The target was a dinitrogenase iron-molybdenum cofactor biosynthesis domain-containing protein from a Desulfurococcaceae archaeon.

Target (residues unprefixed below): MSIAVLTCKGSIVTSYDEAEELVVYDMDSRTVKLLLKKPSSIEVLEDLFEDQGYDFWVFITTSISEYMREVIEYMGVKVQIVRSGSLREVLEELFVL

Starting antibody Fv (heavy chain H:, light chain L:, each numbered sequentially): VH: QVQLQQSGGGLVQPGGSMKIFCAASGFTKRLHRQDWVRQSPEKGLEWVAEIRDLPFGGETYYAESVKGRFTITRDDSKSRMSLQMNSLRAEDTGIYYCSGRRFRSFYWGQGTTVTVSS VL: DIQLTQTPLSLPVSLGDQASISCRSSQSLGPRILRLFLHWYLQKPGQSPKLLIYKASNRASGVPDRFSGSGSGTDFTLKISSVEAEDLGVYFCSQDWRGMTFGGGTKLEIK

Here is the predicted structure of the unmutated complex.
Amino acid sequence: MSIAVLTCKGSIVTSYDEAEELVVYDMDSRTVKLLLKKPSSIEVLEDLFEDQGYDFWVFITTSISEYMREVIEYMGVKVQIVRSGSLREVLEELFVL
Amino acid sequence: QVQLQQSGGGLVQPGGSMKIFCAASGFTKRLHRQDWVRQSPEKGLEWVAEIRDLPFGGETYYAESVKGRFTITRDDSKSRMSLQMNSLRAEDTGIYYCSGRRFRSFYWGQGTTVTVSS
Amino acid sequence: DIQLTQTPLSLPVSLGDQASISCRSSQSLGPRILRLFLHWYLQKPGQSPKLLIYKASNRASGVPDRFSGSGSGTDFTLKISSVEAEDLGVYFCSQDWRGMTFGGGTKLEIK
Repeated sequence: MSIAVLTCKGSIVTSYDEAEELVVYDMDSRTVKLLLKKPSSIEVLEDLFEDQGYDFWVFITTSISEYMREVIEYMGVKVQIVRSGSLREVLEELFVL
Repeated sequence: QVQLQQSGGGLVQPGGSMKIFCAASGFTKRLHRQDWVRQSPEKGLEWVAEIRDLPFGGETYYAESVKGRFTITRDDSKSRMSLQMNSLRAEDTGIYYCSGRRFRSFYWGQGTTVTVSS
Repeated sequence: DIQLTQTPLSLPVSLGDQASISCRSSQSLGPRILRLFLHWYLQKPGQSPKLLIYKASNRASGVPDRFSGSGSGTDFTLKISSVEAEDLGVYFCSQDWRGMTFGGGTKLEIK
């Protein structure tokens, strides 16, 4: 089960800093699995990833600091930068629906 | 129960070749990173090579002392990592450990001995 | 390349003593938080290294709470509040941000 995480505010994919929520998207079934509040710290983020038990593949955002990118990629999740857009538009562009 | 099971190893002459293996048993989730680490009395624990998972294109990295002689590969269909060692030298002698990582979970194999001696 | 220097190289103790092991990194790093990549292991003869502490201060599963890790920047410390016989062996610090680096080890032994 390959999972994408997208940083969102409302239904819009945003930068990491602007985001209020993380959308957990199953790339195999093409469904949103979870909508999570953005964690307050890196340790909480890693706990969320481990506790969900998914194979997190990619972390999708419109921008993120180099420090946070390195931390997320150290966890084994590839950071991918995209243009801002609605969640649907971003998913359609990335995953060829 | 999850574990890394190593196989291969043994005695080889200088200039020879050997392949060692690390099989992931009982894993239901992907290891994001896997490494080879060797140990000798002279150098202690010494990192040898790293291979990353598919999201990073399966990139490989090598310690300077083994570049061009060693090749790390990963076969996800068999849940197996291997290290091909060519042009072996006496200084490559040691106990070789595989290791794997997933978030807060760290895994180590049991070790296999590689002896390079005439 | 990151180099890790452990002190002391040998630490003789009596059972029940406190023990303290230091690990110093050659770099205070470019993501600025080496503690996220610094780990401690115990190795007993004939065994693979076993994780004790990850990310400088978090105990691995099954590790007794007499073990604690601390530190930031380039200076890290492993402490054992009351040494037991099963704690004897060689302790290594390690970083795994870029490649892996290990300290030279600290042998904890009975005096």

Every structure and binding outcome here came from computation rather than measurement.

Scoring H:p.Arg101Tyr with L:p.Ile33Trp suggested far poorer predicted binding than for the starting design, the initial incumbent. H:Arg101 in CDR-H3 had rested against target Tyr74 and hydrogen-bonded to it, while L:Ile33 in CDR-L1 lay against Tyr67. The variant could not be placed reliably. Losing the hydrogen bond or crowding these helical tyrosines might have hurt, but neither mutation was isolated.

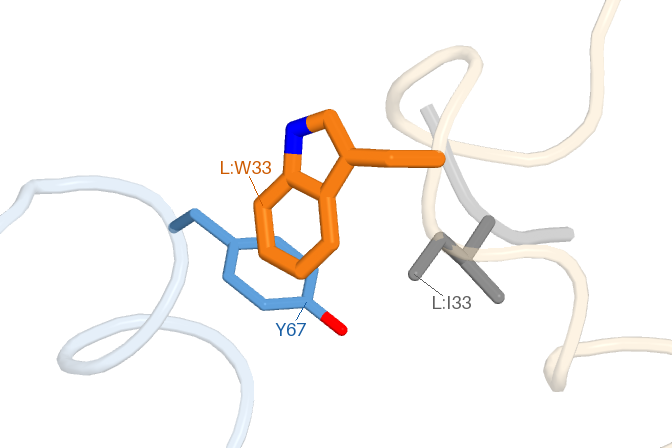
L:p.Ile33Trp near target Tyr67, overlaid on the incumbent's pose, with the old side chain gray, the new one orange and the target blue. These views use one predicted model apiece and draw its polar contacts as dashes; a bond that most other predictions lack is treated as absent in the text.

For L:p.Ile33Thr, the predicted call was about the same binding, so the incumbent stayed. The smaller, polar threonine only grazed target Tyr67, and H:Arg30 lost contact with Trp57. Neither contact appeared essential.

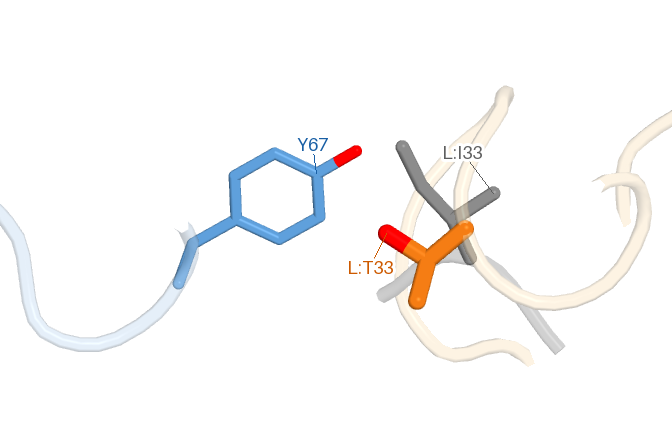
L:p.Ile33Thr beside target Tyr67.

Carrying H:p.Leu31Glu, the binder was expected to attach far less firmly, and the mutation was dropped. This CDR-H1 leucine had no persistent target contact and the variant had no trustworthy pose, so contacts did not explain the loss. Leucine may have supported the loop's shape.

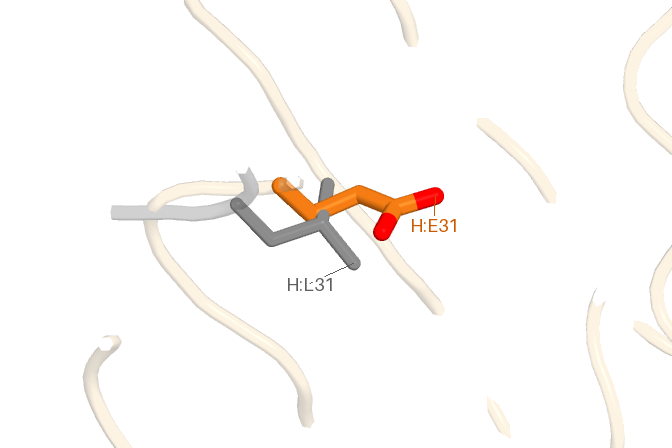
H:p.Leu31Glu, with no target residue close enough to draw.

Scoring H:p.Arg104Trp pointed to poorer predicted binding, and the incumbent held. This CDR-H3 arginine had lain along an acidic patch, touching target Glu46, forming salt bridges with Asp47, Glu50 and Asp51, and hydrogen-bonding to Glu50 through its backbone. The variant's placement was uncertain; perhaps the rigid, bulky indole fitted badly there.

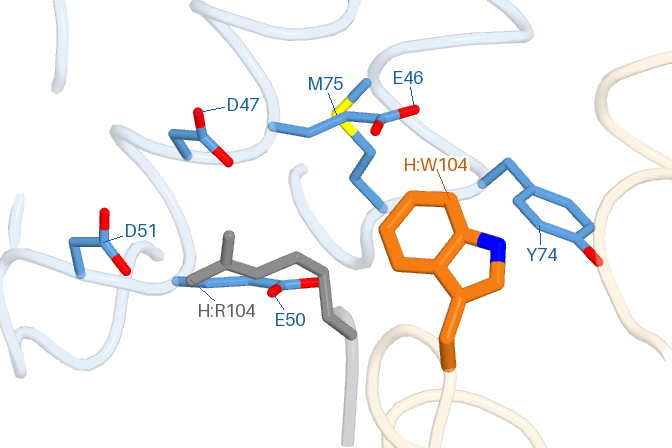
H:p.Arg104Trp among target Glu46, Asp47, Glu50, Asp51, Tyr74 and Met75.

For H:p.Arg30Asn with L:p.Trp97Ile, the computed call was no real difference, and neither was kept. H:Arg30 in CDR-H1 had contacted target Asp55 and Trp57, with a backbone hydrogen bond to Asp55; asparagine merely brushed Asp55. In CDR-L3, tryptophan had leaned on Glu70, whereas isoleucine met Tyr74. A new salt bridge from L:Arg98 to Glu70 may have offset the losses, which included some packing by H:Lys29 and H:Phe103.

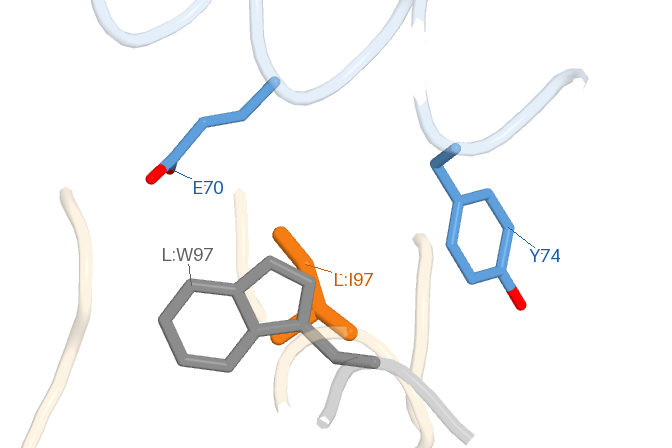
L:p.Trp97Ile with target Glu70 and Tyr74.

With H:p.Leu54Asn and H:p.Arg102Tyr, the binder was predicted to hold far less firmly, so both were discarded. H:Leu54 in CDR-H2 had sat against target Trp57, while H:Arg102 in CDR-H3 paired with Asp55 and hydrogen-bonded to the Tyr54 backbone. No dependable pose emerged. Both mutations altered residues facing the same target loop, and either could have been responsible.

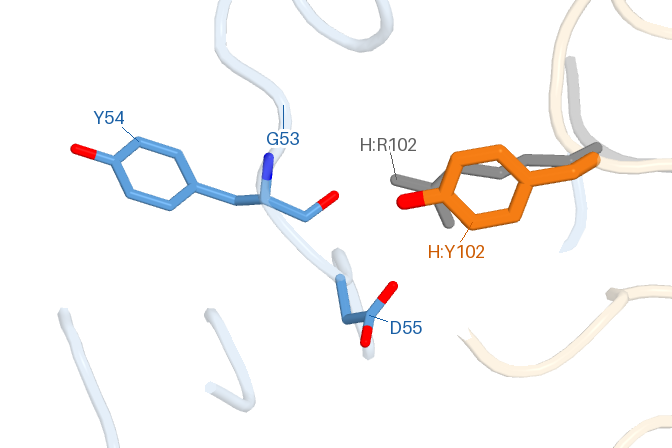
H:p.Arg102Tyr overlaid on the incumbent's pose, near target Gly53, Tyr54 and Asp55.

Scoring H:p.Arg104Leu with L:p.Ile33Leu suggested better predicted binding, and this variant became the incumbent. H:Leu104 gave up arginine's salt bridges but kept the target Glu46 contact and the backbone hydrogen bond to Glu50, and it reached Tyr74 and Met75. L:Leu33 shifted to Glu70 as L:Leu36 took over Tyr67, while CDR-H1 lost contacts around Gly53 and Asp55. Compact hydrophobic packing may have been worth more than the salt bridges, which carry a desolvation cost, although the trial could not divide the credit.

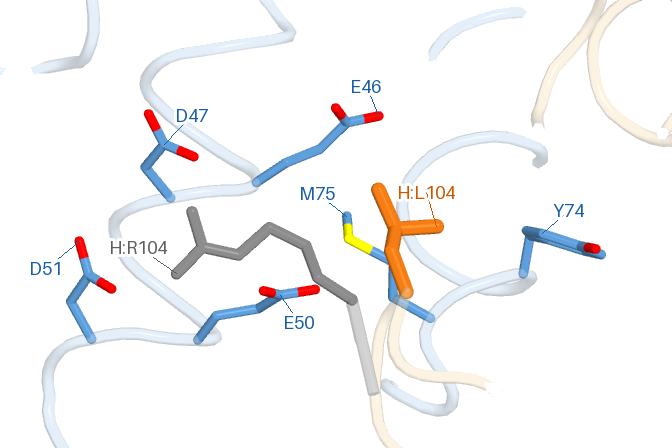
H:p.Arg104Leu among target Glu46, Asp47, Glu50, Asp51, Tyr74 and Met75.

For H:p.Leu31Arg, the predicted call was far worse, and leucine stayed. Neither side chain consistently reached the target, yet H:Phe103 lost Phe56, and H:Leu104 lost its Glu50 hydrogen bond and Tyr74 contact, though L:Trp97 regained Glu70. Since both charges had fared badly here, a structural role for leucine seemed likelier than simple charge repulsion.

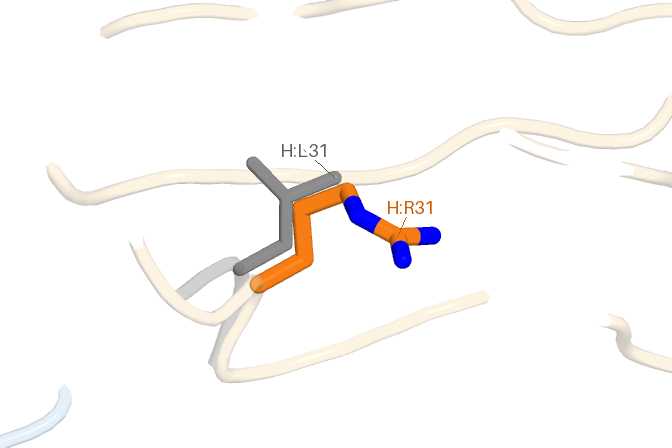
H:p.Leu31Arg, with no target residue within drawing range.

Carrying H:p.Lys29Phe and L:p.Trp97Arg, the binder was expected to attach much more weakly, and the pair was rejected. In the incumbent, H:Lys29 in CDR-H1 had only skimmed target Asp55, as L:Trp97 had Glu70. With no reliable model of the new complex, such faint contacts left the loss unexplained.

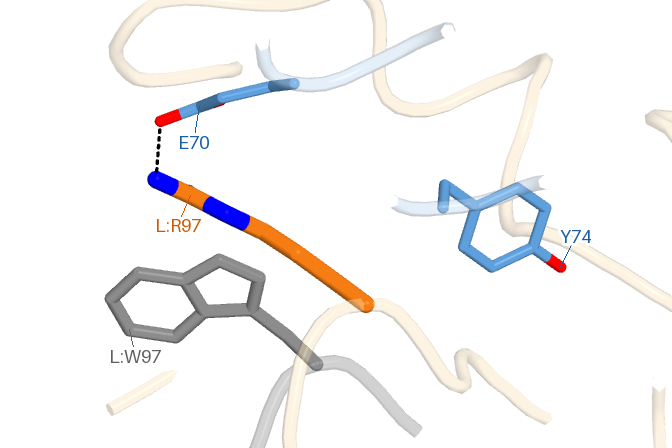
L:p.Trp97Arg near target Glu70 and Tyr74.

Scoring H:p.Arg102Ile, H:p.Phe103Ala and L:p.Lys55His together indicated far poorer predicted binding, leaving the incumbent in place. H:Arg102 had held target Asp55 and the Tyr54 backbone, H:Phe103 had nestled among Phe49, Glu50, Phe56 and Met75, and L:Lys55 in CDR-L2 had paired with Glu46. The variant found no convincing pose. Removing positive partners for the target's carboxylates was a plausible cause, but was not tested separately.

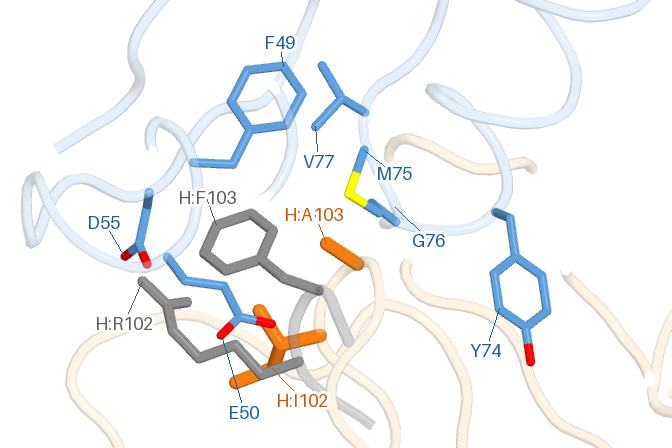
H:p.Phe103Ala and H:p.Arg102Ile overlaid on the incumbent's pose, with target residues including Phe49, Glu50, Asp55 and Met75.

For H:p.Phe103Ala, L:p.Gly30Leu and L:p.Trp97Arg, the computed call was better, and all three entered the incumbent. H:Ala103 still touched target Glu50 and Met75 but no longer Phe49 or Phe56, and H:Arg102 lost its bond to the Tyr54 backbone. L:Leu30 in CDR-L1, like the glycine before it, made no lasting contact. L:Arg97 replaced a glancing touch with salt bridges to helical Glu66 and Glu70. That charge pairing offered the most visible explanation, though no mutation was isolated. Two of these mutations had appeared in rejected combinations, which showed how little a group's failure said about each member.

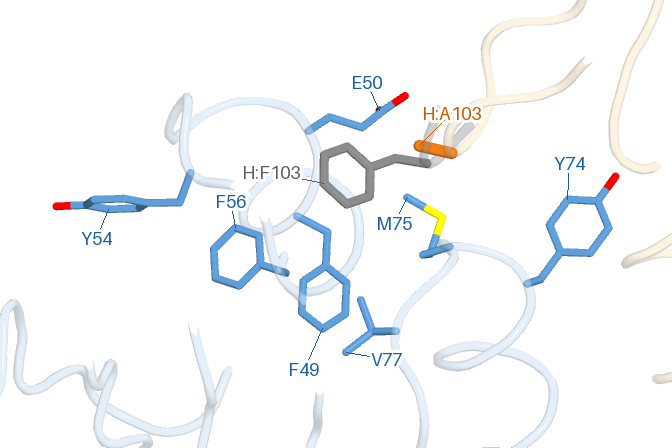
H:p.Phe103Ala with target residues including Phe49, Glu50, Phe56 and Met75.

With H:p.Leu54Glu, the binder was predicted to attach more firmly, and the mutation was carried forward. Glutamate lay against target Trp57 as leucine had, presumably through its methylene groups, while L:Leu33 lost its Glu70 contact. No new salt bridge appeared, and the contacts did not account for the gain.

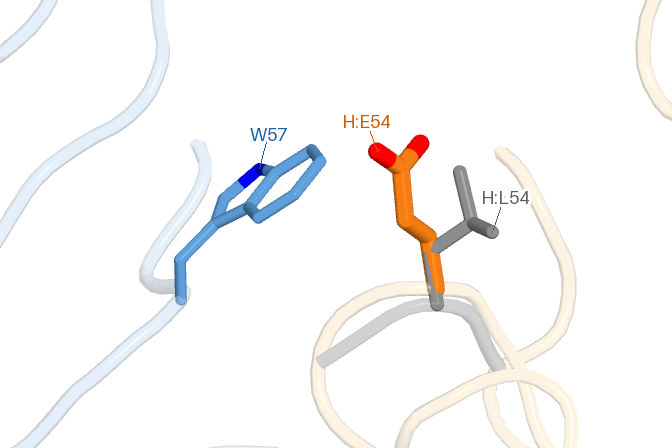
H:p.Leu54Glu beside target Trp57.

Scoring H:p.Lys29His, L:p.His39Val and L:p.Asp96Ile suggested far poorer predicted binding, so none was adopted. L:His39 in CDR-L1 and L:Asp96 in CDR-L3 had both hydrogen-bonded to target Tyr74. Their nonpolar replacements could not: valine lost contact and isoleucine hardly reached it. H:His29 lost lysine's light touch on Tyr54. Elsewhere, H:Arg30 left Trp57 and H:His32 left Met75 and Gly76, while H:Leu31 and H:Arg102 gained contacts. Either chain's changes might have caused the decline.

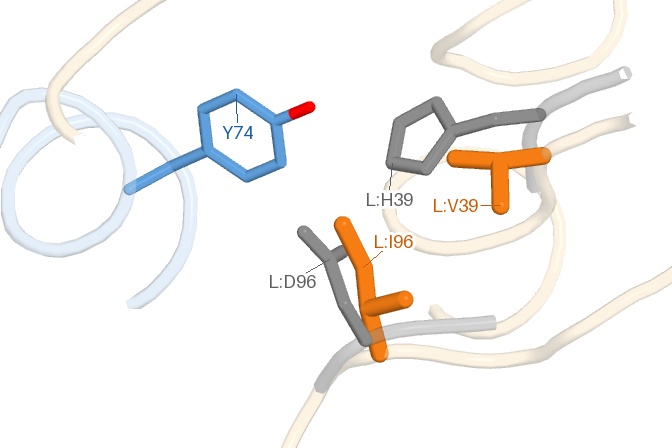
L:p.Asp96Ile and L:p.His39Val around target Tyr74.

For H:p.Lys29His alone, the predicted call was also far worse, and lysine stayed. Histidine again lacked a stable contact, and H:His32 again released target Met75 and Gly76. H:Arg102 traded its Asp55 salt bridge for a bond to the Phe56 backbone as H:Leu31 moved against Asp55. The damage therefore seemed indirect, through rearranged heavy-chain loops. Because this mutation sufficed for a large loss, the cost of the previous trial's light-chain mutations remained unknown.

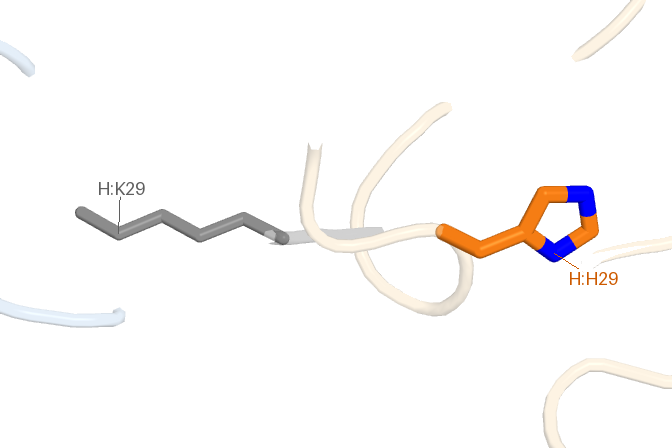
H:p.Lys29His, with the old binder overlaid on the new pose and no target residue close enough to draw.

Carrying H:p.Leu104Pro, the binder was expected to attach far less firmly, and the incumbent stood. Leucine had covered target Tyr74 and Met75, whereas proline sat against Glu50. H:Ala103 picked up Tyr74, but H:Arg101 lost its hydrogen bond to that residue's backbone. Proline's short reach and constrained backbone probably disturbed the fit of CDR-H3.

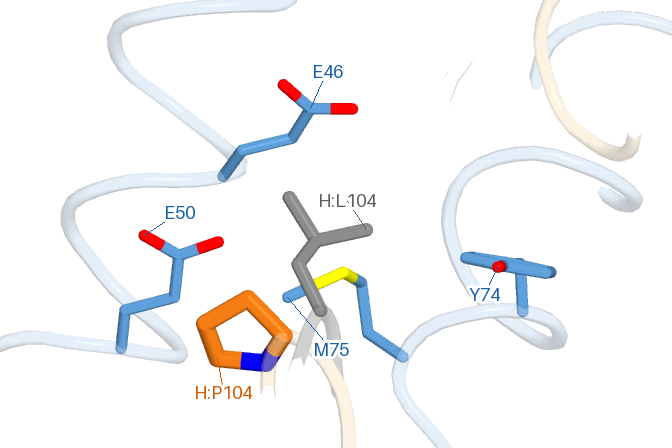
H:p.Leu104Pro with target Glu46, Glu50, Tyr74 and Met75.

The best design overall combined H:p.Leu54Glu, H:p.Phe103Ala, H:p.Arg104Leu, L:p.Gly30Leu, L:p.Ile33Leu and L:p.Trp97Arg. Its interface was modelled with confidence, and its predicted binding was far better than the starting design's.

Its sequence was: VH: QVQLQQSGGGLVQPGGSMKIFCAASGFTKRLHRQDWVRQSPEKGLEWVAEIRDEPFGGETYYAESVKGRFTITRDDSKSRMSLQMNSLRAEDTGIYYCSGRRALSFYWGQGTTVTVSS VL: DIQLTQTPLSLPVSLGDQASISCRSSQSLLPRLLRLFLHWYLQKPGQSPKLLIYKASNRASGVPDRFSGSGSGTDFTLKISSVEAEDLGVYFCSQDRRGMTFGGGTKLEIK

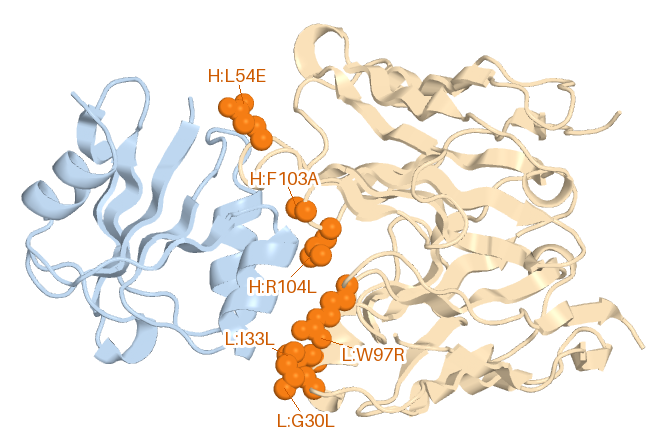
The whole final complex, with the target pale blue, the binder pale orange and side chains that differ from the start as orange spheres.

Taken together, the predictions favored a binder that surrounded target Tyr74 with both polar and hydrophobic partners: hydrogen bonds from H:Arg101, L:His39 and L:Asp96, and packing from L:Phe37 and the medium-sized aliphatic H:Leu104. Around that center, the preferred design set positive side chains against carboxylates, with H:Arg30 and H:Arg102 at Asp55, L:Lys55 at Glu46, and L:Arg97 at Glu66 and Glu70. Aliphatic L:Leu33 and L:Leu36 covered Tyr67, aromatic H:Phe56 lay on Glu73 and Gly76 through Lys78, and H:His32 held the Met75 backbone. Many of these roles rested on modelled contacts rather than single mutations.

The predictions also preferred H:Glu54 to leucine beside Trp57 and, in the accepted combination, tolerated the small H:Ala103. They disfavored tryptophan or proline at heavy position 104, either charge in place of H:Leu31, and histidine in place of H:Lys29, even though those two CDR-H1 residues made little direct contact with the target.